Designing a minibinder against a GntR family regulator

The binder covers a mostly helical surface of a GntR family transcriptional regulator from Verrucomicrobiota, where nonpolar side chains lie among lysine, arginine and glutamate. All structures and outcomes here come from computation, and none is a laboratory measurement.

Target sequence: MLLHLNPQSGLPLYRQMLRQIQERIAGGQLKAGEQLPSVRELSASLGVNPLTVAKVYQLLERDGTVETRRGQGTFVAAGKKPLAPAAQGRLLQPAVDQVVGEALHLGLPLSELQRLIEKTYADKSR

Starting binder, 69 residues: GNKAIKKEAKKFIKELKKYMDASDKKERKIWKKGYKAFVKFLKKHAKDGDYEAAEQKFLDSDEFEKLNQ

Predicted complex (target, then binder):
């Protein structure tokens, strides 16, 4: 599982991880019943302290997003369904509003904003 | 007191061990470091034995984030 963590964002790493795992479930990249990486595997992959990863999994379980099966691991909870594209768009709308607003204040043309979005999407999709 | 703080910090760590195999020596060191950091945080920030908000404040604290360094 690839997450895009930014230590310079002002947001603690555990909050970034929570959000991104929930977004992958909402987007259908992580499906109901799918097994998450072990704490050890994810910690090694991201370079994040295992305590932080374990806490993320605990918080996800507390809110019903995942289930832990003793001796088997942690799984996306049953009944989790991806959001439809329109609902995914509504989830992103506040971020889009902020980016567009800042672009307008800078005088950045729409075409350049679109180019930045396309480049960023391609870079983070690799 | 200190006994209650240590009990709360042990509970915090014990609940997290559910999500991983704790047999590895390296991981035990990490858990001990997390335990000590939370004990120190509780001594500074827990008021009148109220631990309900302390865990969330610790997770948002620089002390917790430093564990990733």
């Amino acid at each position: 599982m690839l997450l895009h963590l930014n230590p310079q964002s002002g947001l603690p790493l555990y909050r970034q991880m929570l959000r991104q795992i929930q977004e992958r479930i909402a987007g259908g990249q992580l499906k109901a019943g799918e097994q998450l990486p072990s704490v050890r595997e994810l910690s090694a992959s991201l370079g994040v302290n295992p305590l932080t990863v374990a806490k993320v999994y605990q918080l996800l379980e507390r809110d019903g997003t995942v289930e832990t099966r003793r001796g088997q691991g942690t799984f996306v909870a049953a009944g989790k369904k991806p959001l439809a594209p329109a609902a995914q768009g509504r989830l992103l709308q506040p971020a889009v509003d902020q980016v567009v607003g800042e672009a307008l204040h800078l005088g950045l043309p729409l075409s350049e904003l679109q180019r930045l979005i396309e480049k960023t999407y391609a870079d983070k999709s690799r | 007191g200190n006994k209650a703080i240590k009990k709360e910090a042990k509970k915090f760590i014990k609940e997290l061990k559910k999500y991983m195999d704790a047999s590895d020596k390296k991981e035990r060191k990490i858990w001990k470091k997390g335990y000590k950091a939370f004990v120190k945080f509780l001594k500074k920030h827990a008021k009148d034995g109220d631990y309900e908000a302390a865990e969330q404040k610790f997770l948002d604290s620089d002390e917790f984030e430093k564990l990733n360094q």

Target residues are always labelled as such, and all others belong to the binder. At the start, helix 1 of the binder lays L16 and Y19 against target A54 and Q58. Helix 3 sets L59 against target Y14 and K55, and helix 4 brings F64 onto target T52. Each variant is made from the running best, initially this design, and compared with it.

1. The variant with E15->D, L16->F and F64->H ranks worse. Originally, E15 forms a salt bridge with target R62, L16 nestles among target L51, A54, K55 and Q58, and F64 rests on target T52. A shorter acid might lose the bridge and a ring might crowd the leucine site, but the variant cannot be placed reliably, so the cause stays open.

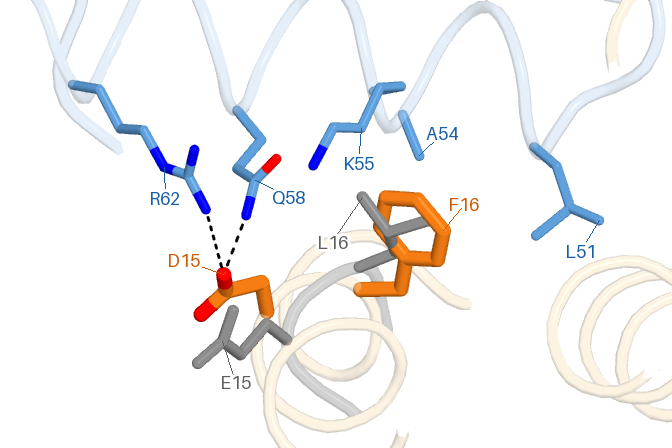
L16->F and E15->D beside target L51, A54, K55, Q58 and R62, with old side chains gray, new ones orange and target residues blue. The close-ups each come from a single predicted structure, whose polar contacts are dashed; the text goes by what most predictions agree on, which may be fewer bonds.

2. L59->F leaves predicted affinity about the same. Like leucine, the ring lies against target Y14 and K55, while L16 loses touch with target L51. The extra bulk brings no evident benefit, and the starting design stays.

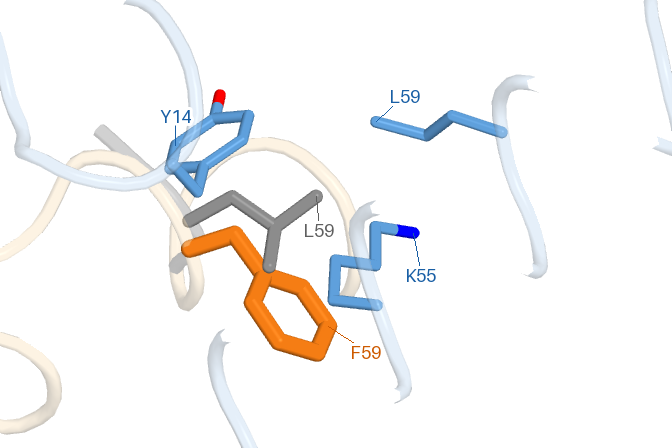
L59->F beside target Y14 and K55.

3. With L67->R, the design ranks about level and is not kept. The backbone hydrogen bond from position 67 to target N49 fades to a glancing contact, but the F64 backbone gains one to that residue. Packing gains and losses elsewhere may likewise cancel.

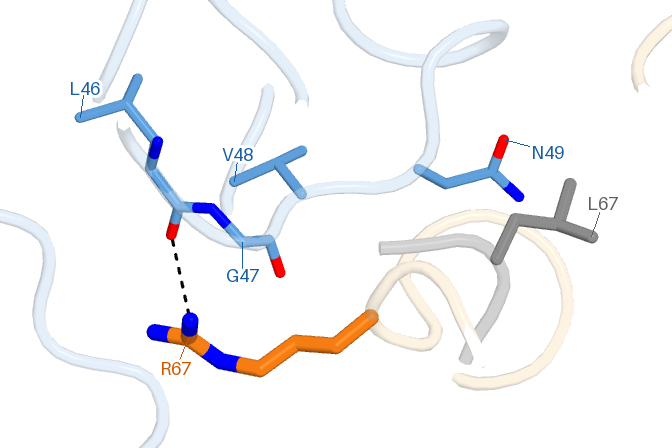
L67->R near target L46 through N49, with the old binder overlaid on the new pose.

4. Together, L16->Q and L67->H are predicted to impair binding. Glutamine puts a polar amide where leucine fitted against target L51 and A54, a plausible cost. However, the modelled placement is uncertain, and neither replacement can be blamed alone.

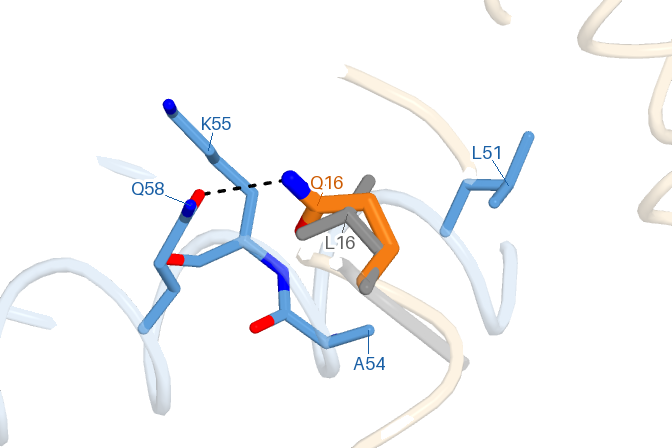
L16->Q beside target L51, A54, K55 and Q58.

5. E65->W makes little difference to predicted affinity. A hydrogen bond to the backbone of target L13 gives way to ring packing against target P7 and L13, and N68 loses contact with target L13. The trade appears even and is not adopted.

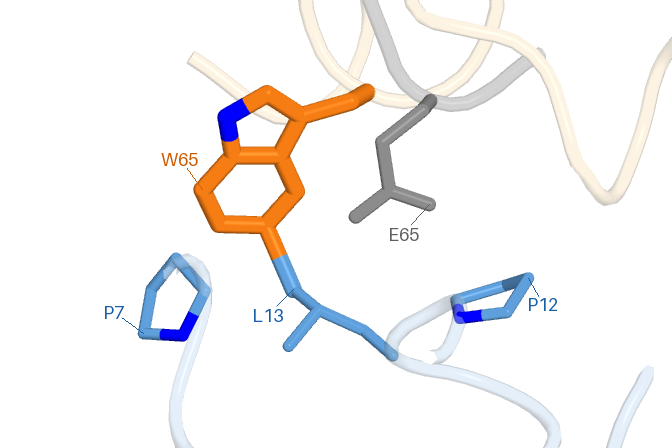
E65->W beside target P7, P12 and L13.

6. The pair K18->I and G34->F underperforms in silico. Isoleucine cannot keep the lysine's salt bridge with target E61 and only grazes target T68. F34 gains packing against target L51 as L16 loses it. Either the missing charge or the rearranged packing could be responsible.

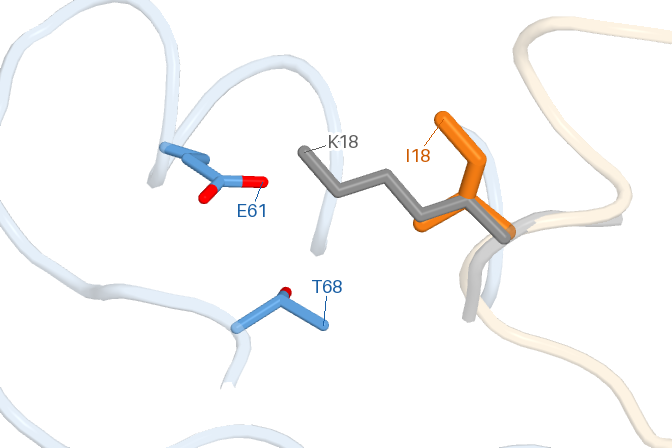
K18->I beside target E61 and T68.

7. With Y19->R, L59->Y and L67->E, predicted affinity is far lower. Y19 normally spreads across target A54, Y57, Q58, E61 and T68 and hydrogen bonds to target E61. Flexible arginine may be a poor substitute for that ring, but there is no trustworthy pose, and the other replacements may contribute.

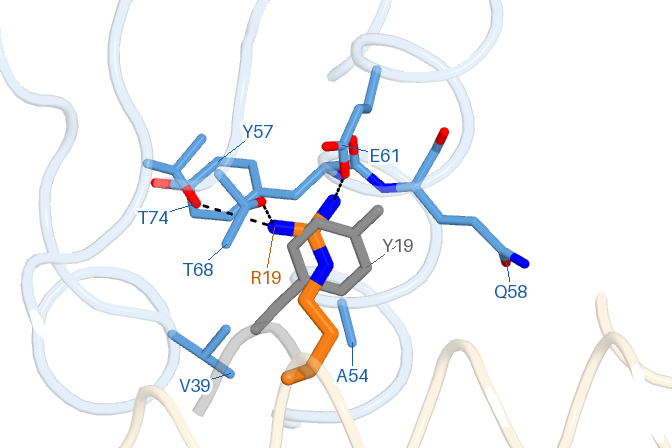
Y19->R among target A54, Y57, Q58, E61 and T68.

8. The combination E15->N, D24->M and F64->I ranks far worse. It removes the acids that pair with target R62 and R40, along with the ring on target T52. Lost charge pairing is one possible cause, though the variant's position on the target is unresolved.

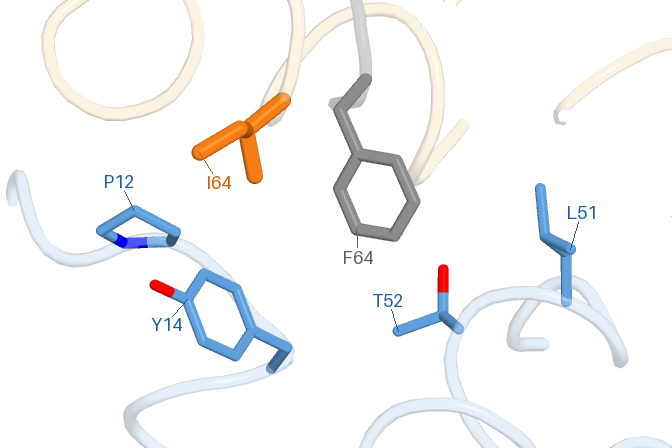
F64->I near target P12, Y14, L51 and T52, with the variant overlaid on the earlier pose.

9. The variant with F64->N and L67->S ranks far better. N64 gives up the packing on target T52 and just brushes target G47, while S67 makes no lasting contact. The binder shifts: E27 and I30 settle against target R40 and W31 against target V39, as L16 and M20 lose some packing. The gain may come from this new seating, since the new side chains hardly engage the target. Both replacements enter the running best.

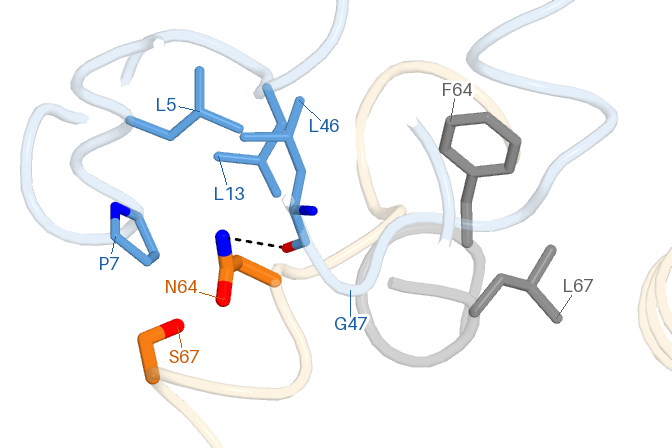
F64->N and L67->S near target L13, L46 and G47, with the old binder overlaid on the new pose.

10. K18->Q with W31->Y is predicted to impair binding greatly. Neutral glutamine loses the salt bridge to target E61. Tryptophan covers target V39, P50, L51 and A54, whereas the smaller, more polar tyrosine finds no stable contact. The two losses cannot be weighed separately.

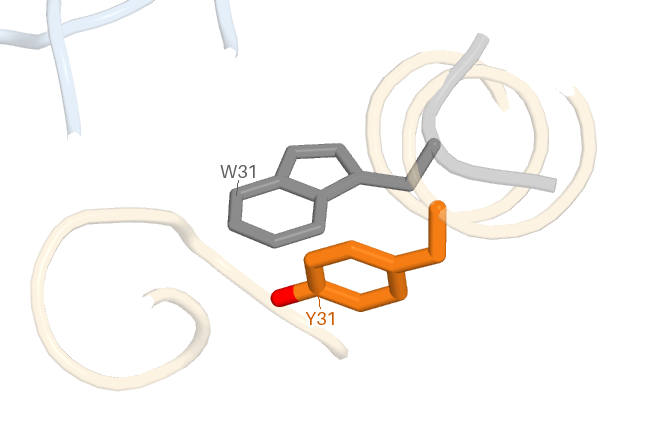
W31->Y, with the old binder overlaid on the new pose.

11. Predicted affinity is far lower after N64->F. The restored ring reaches target L51, but the binder moves, losing the packing of E27 and I30 on target R40 and of W31 on target V39. New contacts, including a salt bridge from E55 to target K55, apparently do not compensate. In this background asparagine matters, and S67 alone does not sustain the gain of variant 9.

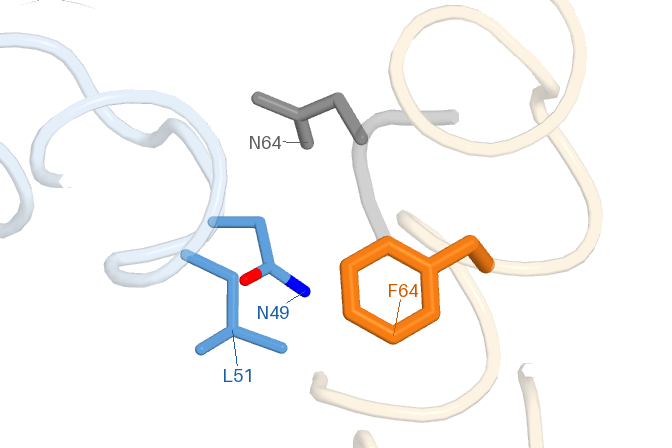
N64->F beside target N49 and L51, with the old binder overlaid on the new pose.

12. A22->P outperforms the running best in silico and is carried forward. Neither residue holds a contact with the target, so the interface does not explain the result. Proline restricts the backbone and may steady the loop between helices 1 and 2.

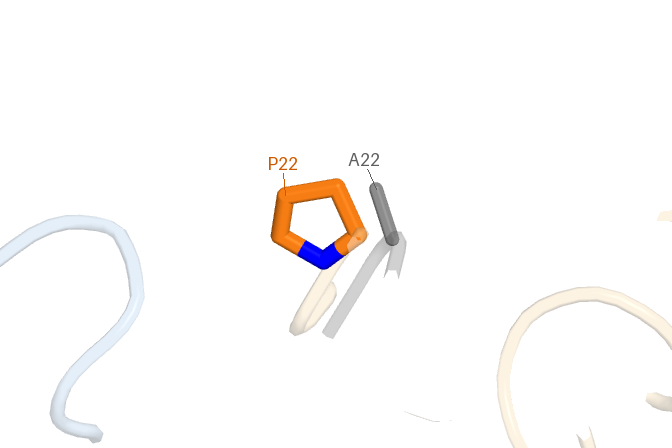
A close-up of A22->P.

13. L59->F, now in the background of P22, N64 and S67, ranks worse. The ring keeps target Y14 and K55 and adds target L51 and T52. Meanwhile L16 loses target K55, and G34 and F58 lose target N49. As in variant 2, the larger side chain seems to cost contacts elsewhere, here with a net penalty.

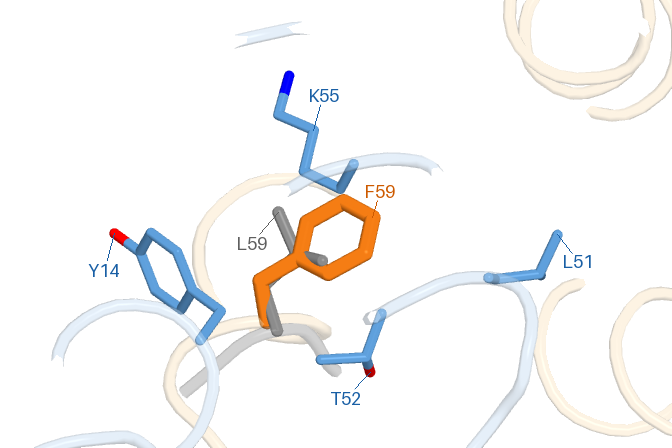
L59->F beside target Y14, L51, T52 and K55.

14. Combining L59->I with S67->L gives far lower predicted affinity. Isoleucine retains target Y14 and K55, and L67 only skims target N49 and L51. The binder shifts, gaining salt bridges to target K55 and R62 but pulling I13, I30 and W31 off target L51, R40 and V39, respectively. That lost packing may be the cost, though neither replacement is isolated.

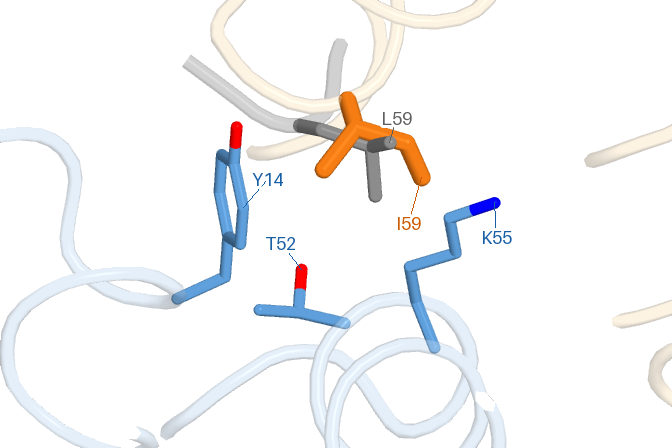
L59->I beside target Y14, T52 and K55.

15. L16->R underperforms in silico by a wide margin. Arginine still lies against target A54 and K55 and even hydrogen bonds to target Q58. It also brings a positive charge close to target K55, and repulsion at a site suited to a nonpolar side chain probably outweighs the new bond.

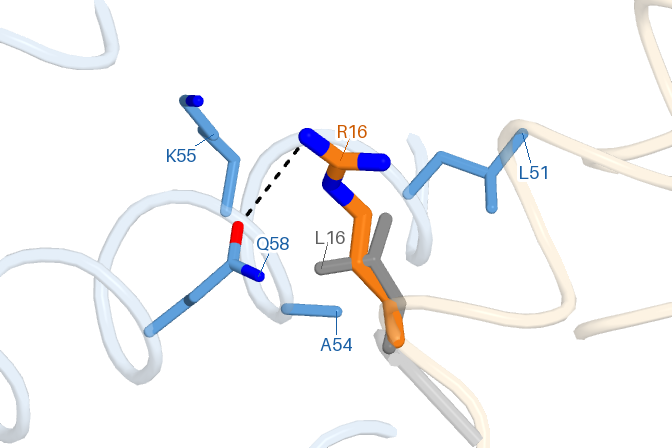
L16->R beside target L51, A54, K55 and Q58.

16. L59->I, N64->F and N68->D together are predicted to improve binding, and all are kept. I59 holds target Y14 and K55. F64 lies against target L51, T52 and K55, with a backbone hydrogen bond to target N49, which D68 now touches too. As the binder shifts, E15 engages target Q58 and R62 and L16 regains target L51, while I13, Y19 and E27 lose some packing. I59 and F64 each appeared in far poorer variants (14 and 11), so their value seems to depend on the surrounding sequence, and no single replacement earns the credit.

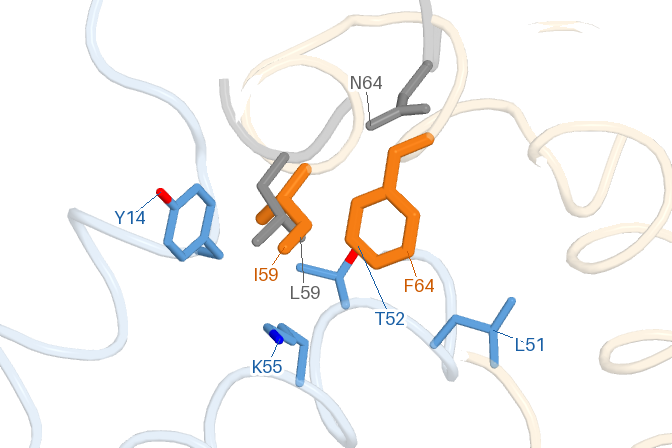
N64->F and L59->I beside target Y14, L51, T52 and K55, with the old binder overlaid on the new pose.

Variant 16 is the best design overall: GNKAIKKEAKKFIKELKKYMDPSDKKERKIWKKGYKAFVKFLKKHAKDGDYEAAEQKFIDSDEFEKSDQ

It differs from the start by A22->P, L59->I, L67->S and N68->D, ranks far better than that design, and has a confidently predicted interface.

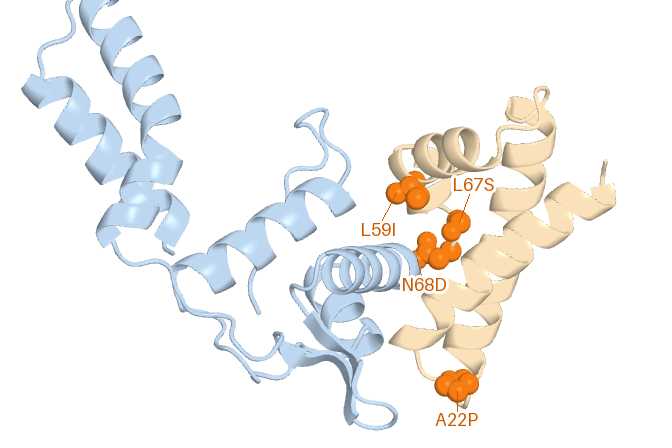
The final complex, with the target pale blue, the binder pale orange and side chains that differ from the start as orange spheres.

Against this target, the predictions favor a nonpolar center with complementary charges around it. Aliphatic L16, aromatic Y19, M20 and I30 cover the target helix that carries P50, L51 and A54, and a medium-sized aliphatic residue at 59 meets target Y14 and K55. Acidic E15, E55 and D60 pair with target R62, K55 and R15, respectively, while basic K18 pairs with target E61. Q56 and D60 hydrogen bond to target Y14.

The predictions also favor proline at 22 and treating positions 59, 64, 67 and 68 as a group. With a small polar serine at 67, asparagine at 64 suits the design carrying L59 and N68, whereas phenylalanine suits the one carrying I59 and D68. They argue against a positive charge at 16 and show no benefit from an aromatic ring at 59. Less certainly, because those replacements came in combinations, they discourage giving up the Y19 ring, the packing of W31 or the surrounding salt bridges.